# Fitting an antibody to a DOPA 4,5-dioxygenase family protein

A surface made of helix, loop and strand poses a mixed chemical problem. A binder must cover nonpolar side chains while supplying partners for the polar groups and charges it shields from water. Here the surface belongs to a DOPA 4,5-dioxygenase family protein from *Vibrio atypicus*, and the binder is an antibody Fv. All structures and affinity changes below are a computer model's predictions, not experimental observations.

Target: MSYPQNNYKNYHAHIYFNNQSQALATRLHAHASSQLGLTVGKINLRPVGPHIDWSFSIEFDHNEFYIVIPWLDEARESLSVLVHAVTDNEYQDHTEYAYWLGEPVSLELSIFKN

Starting antibody: VH: QVQLVESGAEVKKPGSSVKVSCKASGGTLSDDIVSWVRQAPGQGPEWMGGISLLYGLTKYAPKFQGRVTITADDFAGTVYMELSSLRSEDTAMYYCAKTPPELLFGDMAVWGKGTTVTVSS VL: QSVLTQPPSVSAAPGQKVTISCSGSSSNIDRYYVSWYQQLPGTAPKLLIYDDNKRASGIPDRFSGSKSGTSATLGITGLQTGDEADYYCGTTDSSLGSPGVFGGGTKLTVL

Folding the sequences together gives this model.
């Protein structure tokens, strides 16, 4: 997948982490919310929805894109980040309308089919 | 330690606009998120919108999208909220509130005393 | 009407314990952190609890927060007459697209 391009109106980013990187993930979570003023989900220390690894979400729009994406790509270090569009079709959002920063991780997409 | 002071109470006619200011005293707002919240008489608070002062990014509650504008003057340390096309239902106490860097957006740790906006014909 | 439902009122005697509930959904309380605010008569709201269960600075440990699924709870022990106030839960709601939603509030009376 190529670097994220600003082709959609609304986005979610999902930052994946584990035990060893939890401190970094917590700092990213705080910065996204308290410095950027972005909506963030709670920090999940278990699988949730399609997200198998531990994760949290950031919500942003096309006006915020050019601030959020460069920040994520630099600040994530070795963490994997999924950036996807938010449309009426969650399966397409996580496949066709998705980008990756860093190494892709496995997703459980069967939850979006029936 | 930081205190927030809104501008004075206003009486407005329907269809007009109001612009309320919020200043910090005893500290700075430079890295904070500042929100505007209103509360009509006898009702709960209602979040209107907020601004990230470090990045200048704004968010608005959908109910107010298109009628509310939140801006900041970096030199004056002042945040403004302008609400247009006023209606009698906009009569409320208006608060500014801030989220310090260690808390999450939506966690309003410091509140102003509020200012009343009254809309009557 | 708010997407967050609170009882309109609760009461208890000094020294007792109360809980105040906040019922939401998978689009708010289940997905996002919950905060609680106290509003004393004639004053602005004051942050009590953030991140579901963390006390804000200067808040005594007799105030506590918890969450289970789509429901959050504020607990207050050792009730004092000064605790008479309105209490609001707050969180984000993804279905409304609002980073700040409040419950309708609960009036606490200390008898």
């Amino acid at each position: 997948m190529s670097y994220p391009q600003n082709n959609y109106k609304n986005y979610h980013a999902h930052i994946y982490f584990n035990n060893q990187s939890q401190a970094l993930a917590t700092r990213l979570h705080a910065h996204a919310s308290s410095q950027l003023g972005l909506t963030v989900g709670k920090i999940n220390l278990r699988p949730v929805g399609p997200h198998i690894d531990w994760s949290f979400s950031i919500e942003f729009d096309h006006n915020e894109f050019y601030i959020v994406i460069p920040w994520l790509d630099e600040a994530r270090e070795s963490l994997s980040v999924l950036v996807h569009a938010v449309t009426d079709n969650e399966y397409q959002d996580h496949t066709e309308y998705a980008y990756w920063l860093g190494e892709p991780v496995s997703l459980e997409l069967s939850i979006f089919k029936n | 330690q930081v205190q927030l002071v809104e501008s004075g109470a206003e009486v407005k006619k329907p269809g007009s606009s109001v612009k309320v200011s919020c200043k910090a005293s005893g500290g700075t707002l430079s890295d904070d998120i500042v929100s505007w919240v209103r509360q009509a008489p006898g009702q709960g608070p209602e979040w209107m919108g907020g601004i990230s002062l470090l990045y200048g990014l704004t968010k608005y509650a959908p109910k107010f999208q298109g009628r509310v504008t939140i801006t900041a003057d970096d030199f004056a340390g002042t945040v403004y909220m302008e609400l247009s096309s006023l209606r009698s239902e906009d009569t409320a106490m208006y608060y500014c509130a801030k989220t310090p860097p260690e808390l999450l957006f939506g966690d309003m740790a410091v509140w102003g005393k509020g200012t009343t906006v009254t809309v009557s014909s | 009407q708010s997407v967050l439902t609170q009882p309109p009122s609760v009461s208890a005697a000094p020294g007792q314990k109360v809980t105040i509930s906040c019922s939401g959904s998978s689009s708010n309380i289940d997905r996002y952190y919950v905060s609680w605010y106290q509003q004393l008569p004639g004053t602005a709201p004051k942050l009590l609890i953030y991140d579901d269960n963390k006390r804000a600075s200067g808040i005594p440990d007799r105030f506590s927060g918890s969450k289970s699924g789509t429901s959050a709870t504020l607990g207050i022990t050792g009730l004092q007459t000064g605790d008479e106030a309105d209490y609001y839960c707050g969180t984000t709601d993804s279905s409304l697209g609002s980073p700040g939603v409040f419950g309708g509030g609960t009036k606490l009376t200390v008898l």

Numbering runs sequentially along each chain. The heavy chain meets the target's H29–L38 stretch, largely helical, along with E64 and I67. The light chain lies across the target's T39–I43 loop and reaches E59 on a strand. Each step modifies the template, meaning the best design so far.

## Step 1: Heavy-chain Y55F

Predicted affinity falls with Y55F in CDR-H2, and the template stands. The tyrosine hydrogen-bonds to target H31 and lies against Q35, L36 and I67. Phenylalanine, lacking the hydroxyl, retains only Q35 and L36, while heavy-chain S52 also loses touch with L36. The cost may reflect looser packing as much as the missing bond.

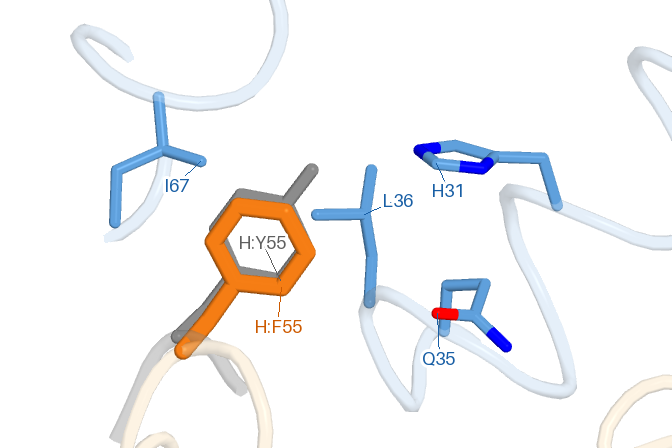
Heavy-chain Y55F near target H31, Q35, L36 and I67, with the old side chain gray, the new one orange and target residues blue. Each close-up shows one of several predicted models, with close polar atoms joined by dashes; only those that persist from model to model count as bonds in the text.

## Step 2: Heavy-chain D31T

D31T in CDR-H1 leaves predicted affinity about level and is not retained. Aspartate only grazes target S34 and Q35, whereas threonine hydrogen-bonds to Q35 through its backbone. A bond at the interface's edge may merely replace one to water.

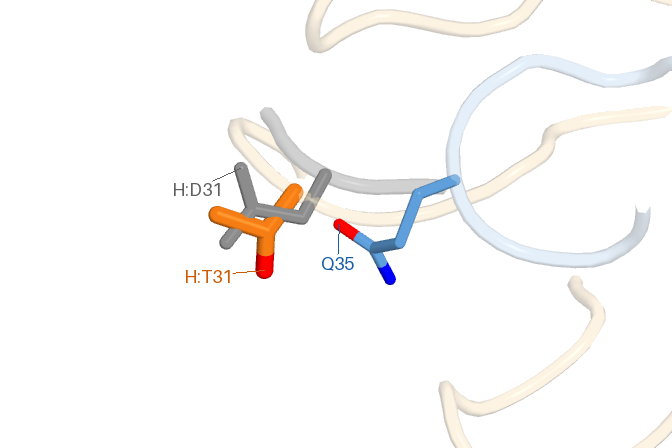
Heavy-chain D31T beside target Q35.

## Step 3: Light-chain Y32R

With Y32R in CDR-L1, predicted affinity falls sharply, so tyrosine stays. Its ring covers target T39, V40 and G41, and it hydrogen-bonds to E59. The variant cannot be placed reliably. Arginine might seem a natural partner for glutamate, but probably cannot replace a broad ring lying along the loop.

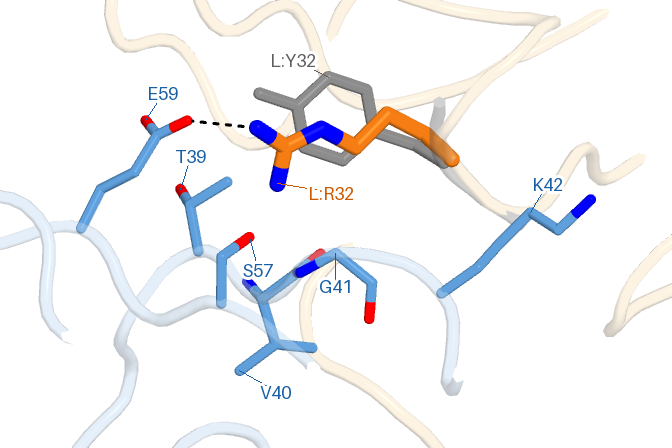
Light-chain Y32R with target T39–K42, S57 and E59.

## Step 4: Heavy-chain S52T and L104W

Combining S52T in CDR-H2 with L104W in CDR-H3 causes a large fall in predicted affinity, and both are discarded. In the template, serine hydrogen-bonds to the backbone of target Q35 and touches L36, while leucine rests against H29 and S33. No dependable complex emerges for the variant. Both substitutions add bulk, so either could cause crowding.

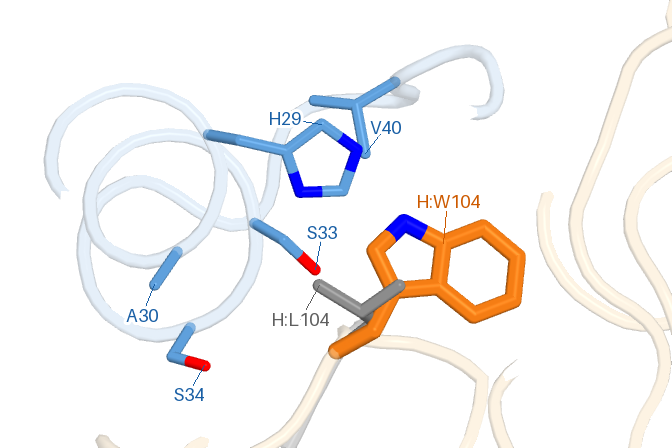
Heavy-chain L104W near target H29, A30, S33, S34 and V40.

## Step 5: Light-chain Y33G

Predicted affinity falls steeply with Y33G in CDR-L1, leaving the template in place. This tyrosine contacts target H29 and K42 and hydrogen-bonds to the I43 backbone. The variant's binding geometry is uncertain, but glycine removes the entire side chain and may also loosen the antibody loop.

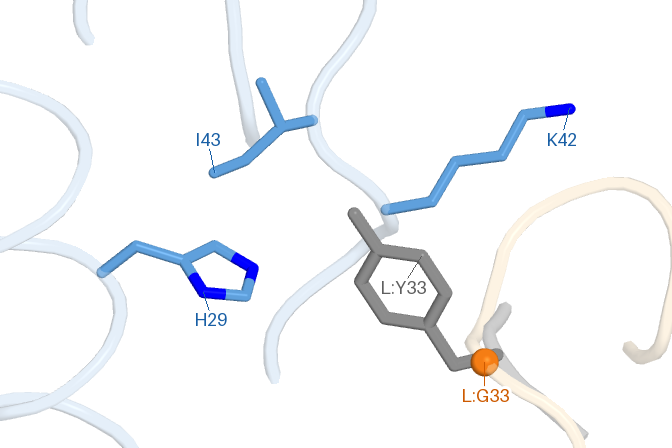
Light-chain Y33G, laid onto the earlier design's pose, with target H29, K42 and I43.

## Step 6: Heavy-chain L54T

L54T in CDR-H2 makes little difference to predicted affinity, and leucine remains. Leucine leans against target Q35, which the shorter threonine scarcely reaches. That particular contact appears to contribute little.

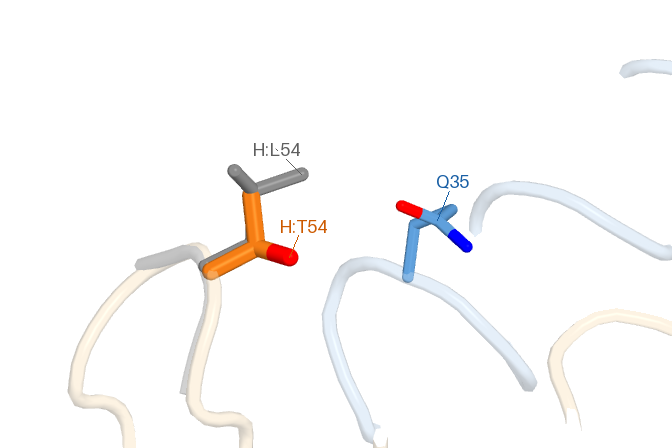
Heavy-chain L54T beside target Q35.

## Step 7: Heavy-chain K59L and light-chain R31H

Together, K59L in CDR-H2 and R31H in CDR-L1 make predicted affinity fall a long way, and neither is kept. Lysine contacts target L38 and forms a salt bridge with E64. Arginine pairs with target E59 and makes a backbone-to-backbone hydrogen bond with K42. The model finds no convincing arrangement for the variant. Leucine is uncharged and histidine mostly so, suggesting lost charge pairing, though their separate effects are unknown.

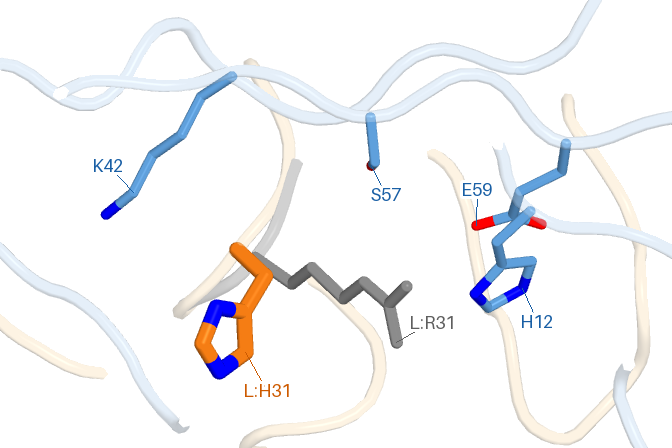
Light-chain R31H, laid onto the earlier design's pose, with target H12, K42, S57 and E59.

## Step 8: Heavy-chain L104R

Predicted affinity holds roughly steady with L104R, so the template is unchanged. Arginine preserves leucine's contacts with target H29 and S33 and adds a hydrogen bond to H29. Its hydrocarbon stem can mimic leucine, while the cost of desolvating its charge may offset the new bond.

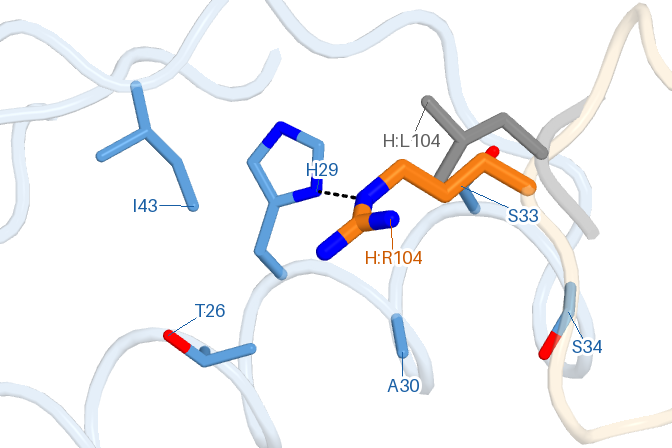
Heavy-chain L104R among target T26, H29, A30, S33, S34 and I43.

## Step 9: Heavy-chain S52Y and F105N

A large fall in predicted affinity follows S52Y with F105N in CDR-H3, and the pair is dropped. Template S52 sits close to target Q35 and L36. Heavy-chain F105 covers target S33 and G37 and hydrogen-bonds to S33 through its backbone. Without a trustworthy structure for the variant, crowding at position 52 and loss of the ring at 105 both remain plausible causes.

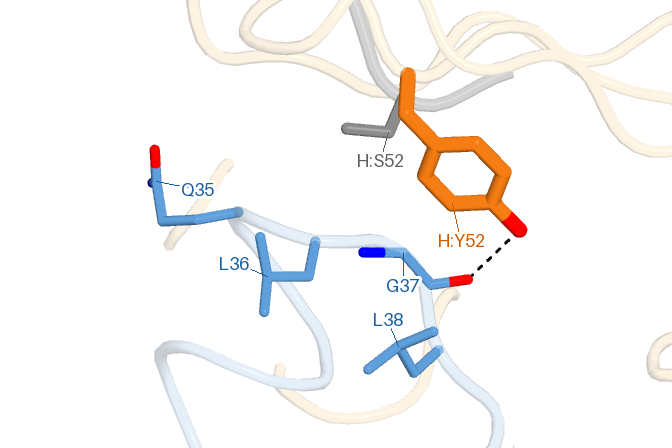
Heavy-chain S52Y beside target Q35, L36, G37 and L38.

## Step 10: Heavy-chain L57F and light-chain R31K

L57F in CDR-H2 plus R31K leaves predicted affinity essentially unchanged, and neither is adopted. Phenylalanine touches target E64 and I67, as leucine does. Lysine preserves the E59 salt bridge and the K42 backbone bond, consistent with conserving charge.

Elsewhere, light-chain D30 gains a salt bridge to target K42. Heavy-chain S52, Y55 and K59 lose their contacts with target L36, H31 and L38, respectively. These shifts may cancel.

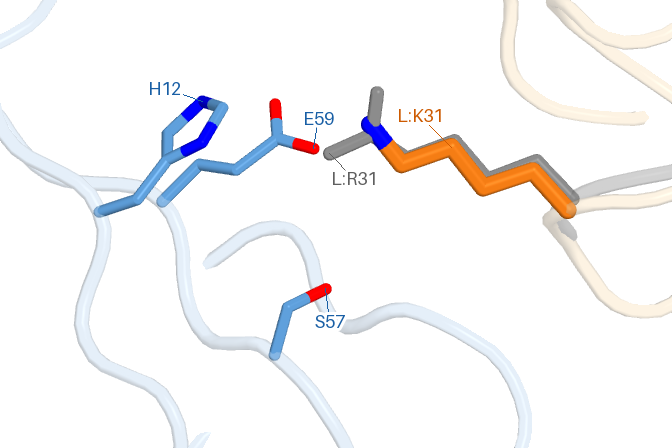
Light-chain R31K near target H12, S57 and E59.

## Step 11: Heavy-chain L54Y and F105Y

Predicted affinity rises with L54Y and F105Y, and this variant becomes the template. Y54 keeps the contact with target Q35 and extends to H31. Y105 retains the backbone bond to target S33 and the contact with G37, but no longer packs against S33.

Heavy-chain D31 gains a backbone bond to target Q35. Meanwhile, heavy-chain I33 loses target G37, S52 loses L36, and Y55 loses its bond to H31, which is evidently dispensable here. Wider aromatic coverage may help, but the contacts do not clearly explain the gain, and neither substitution can be credited alone.

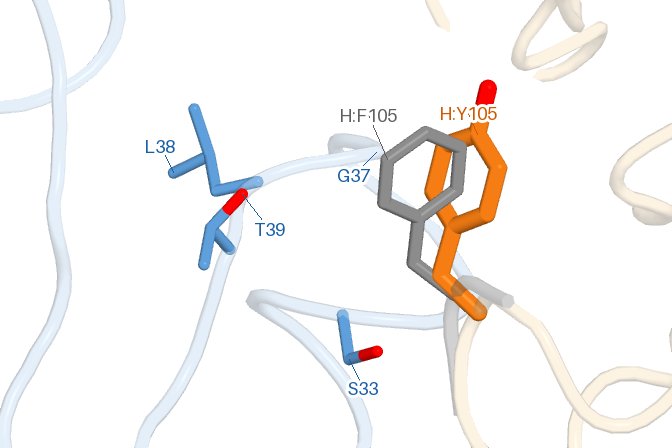
Heavy-chain F105Y with target S33, G37, L38 and T39.

## Step 12: Heavy-chain S52A

S52A makes predicted affinity rise and is carried into the template. Serine's hydrogen bond to the target Q35 backbone disappears, and alanine only brushes Q35, L36 and G37. Heavy-chain Y54 also loses contact with target H31.

These losses do not account for the improvement. Perhaps a smaller side chain fits more comfortably and avoids burying a hydroxyl. That would agree with the poor predictions for threonine and tyrosine here, although each came with another substitution.

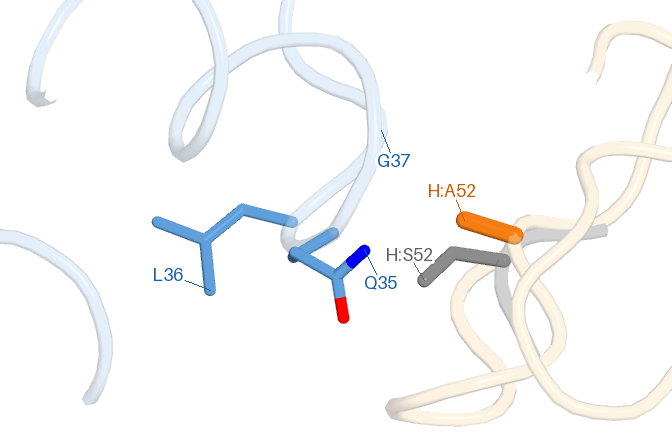
Heavy-chain S52A beside target Q35, L36 and G37.

## Step 13: Heavy-chain Y54D and light-chain R31L

When Y54D accompanies R31L, predicted affinity falls, and the template is retained. Aspartate gives up most of tyrosine's contact with target Q35. Leucine keeps the backbone bond to target K42 but cannot form the E59 salt bridge. Lost charge pairing would fit the histidine and lysine results at light-chain 31, but the missing ring may also matter.

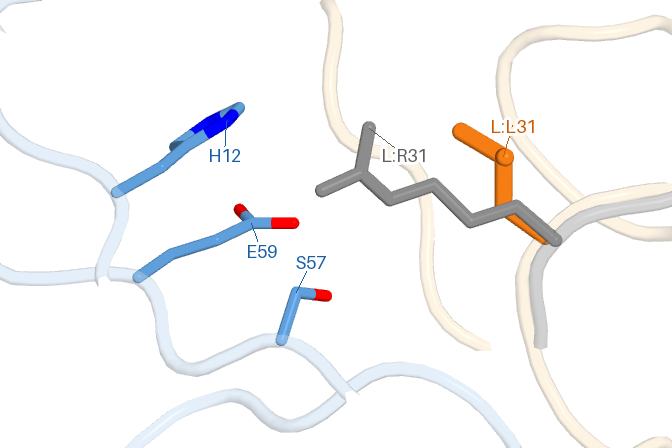
Light-chain R31L near target H12, S57 and E59.

## Step 14: Heavy-chain D31S

Predicted affinity hardly moves with D31S, which is set aside. In the current template, aspartate only skims target S34 and Q35. Serine makes a backbone hydrogen bond to Q35, as threonine did, again without evident benefit.

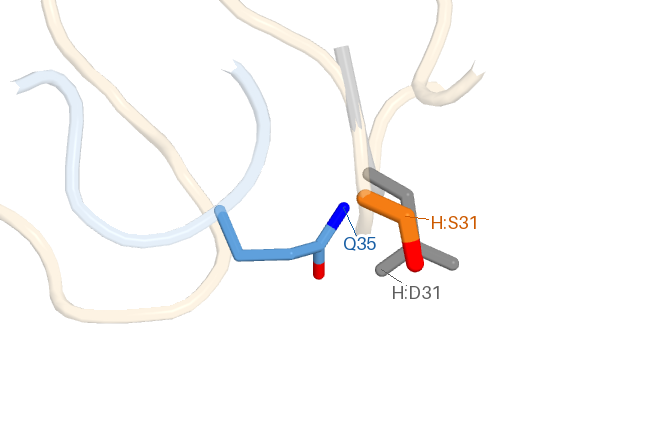
Heavy-chain D31S beside target Q35.

## Step 15: Heavy-chain L104V and light-chain S94T

L104V with S94T in CDR-L3 gives about the same predicted affinity, so the template stays. Valine exchanges leucine's contacts with target H29 and S33 for one with V40. Threonine hydrogen-bonds to target E59, which serine only approaches. The substitutions may each be neutral or may offset one another.

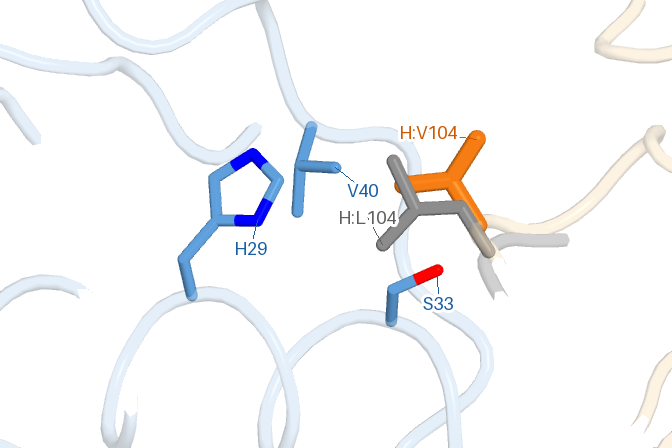
Heavy-chain L104V with target H29, S33 and V40.

## The resulting design

The best design comes from step 12 and carries heavy-chain S52A, L54Y and F105Y. Its predicted affinity is far above that of the starting antibody, and its interface is modelled with moderate confidence.

Final antibody: VH: QVQLVESGAEVKKPGSSVKVSCKASGGTLSDDIVSWVRQAPGQGPEWMGGIALYYGLTKYAPKFQGRVTITADDFAGTVYMELSSLRSEDTAMYYCAKTPPELLYGDMAVWGKGTTVTVSS VL: QSVLTQPPSVSAAPGQKVTISCSGSSSNIDRYYVSWYQQLPGTAPKLLIYDDNKRASGIPDRFSGSKSGTSATLGITGLQTGDEADYYCGTTDSSLGSPGVFGGGTKLTVL

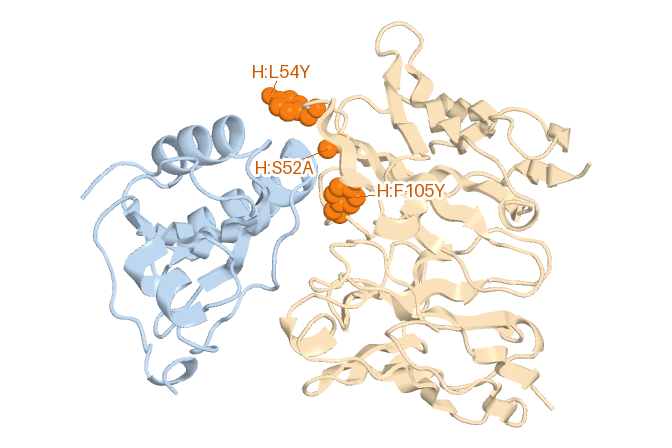
The final complex, with the target pale blue, the antibody pale orange and side chains that differ from the start as orange spheres.

## What the predictions favor

On the light chain, the predictions favor tyrosines at 32 and 33, which cover the target's T39–K42 stretch and hydrogen-bond to E59 and the I43 backbone. Positive side chains also appear preferable at light-chain 31, facing target E59, and heavy-chain 59, facing E64, though that evidence comes from paired substitutions.

On the heavy chain, they favor a small alanine at 52 and tyrosine at 55, against target L36. Tyrosines at 54 and 105, beside target Q35 and G37, are favored as a pair. Heavy-chain 31 tolerates small polar residues, and 104 accommodates leucine, arginine and apparently valine.

The predictions argue against removing the light-chain rings and, less conclusively, against neutralizing the charge pairs, enlarging heavy-chain 52, or combining that enlargement with tryptophan at 104 or asparagine at 105. An added hydrogen bond is not, by itself, a reason to expect tighter binding at this site.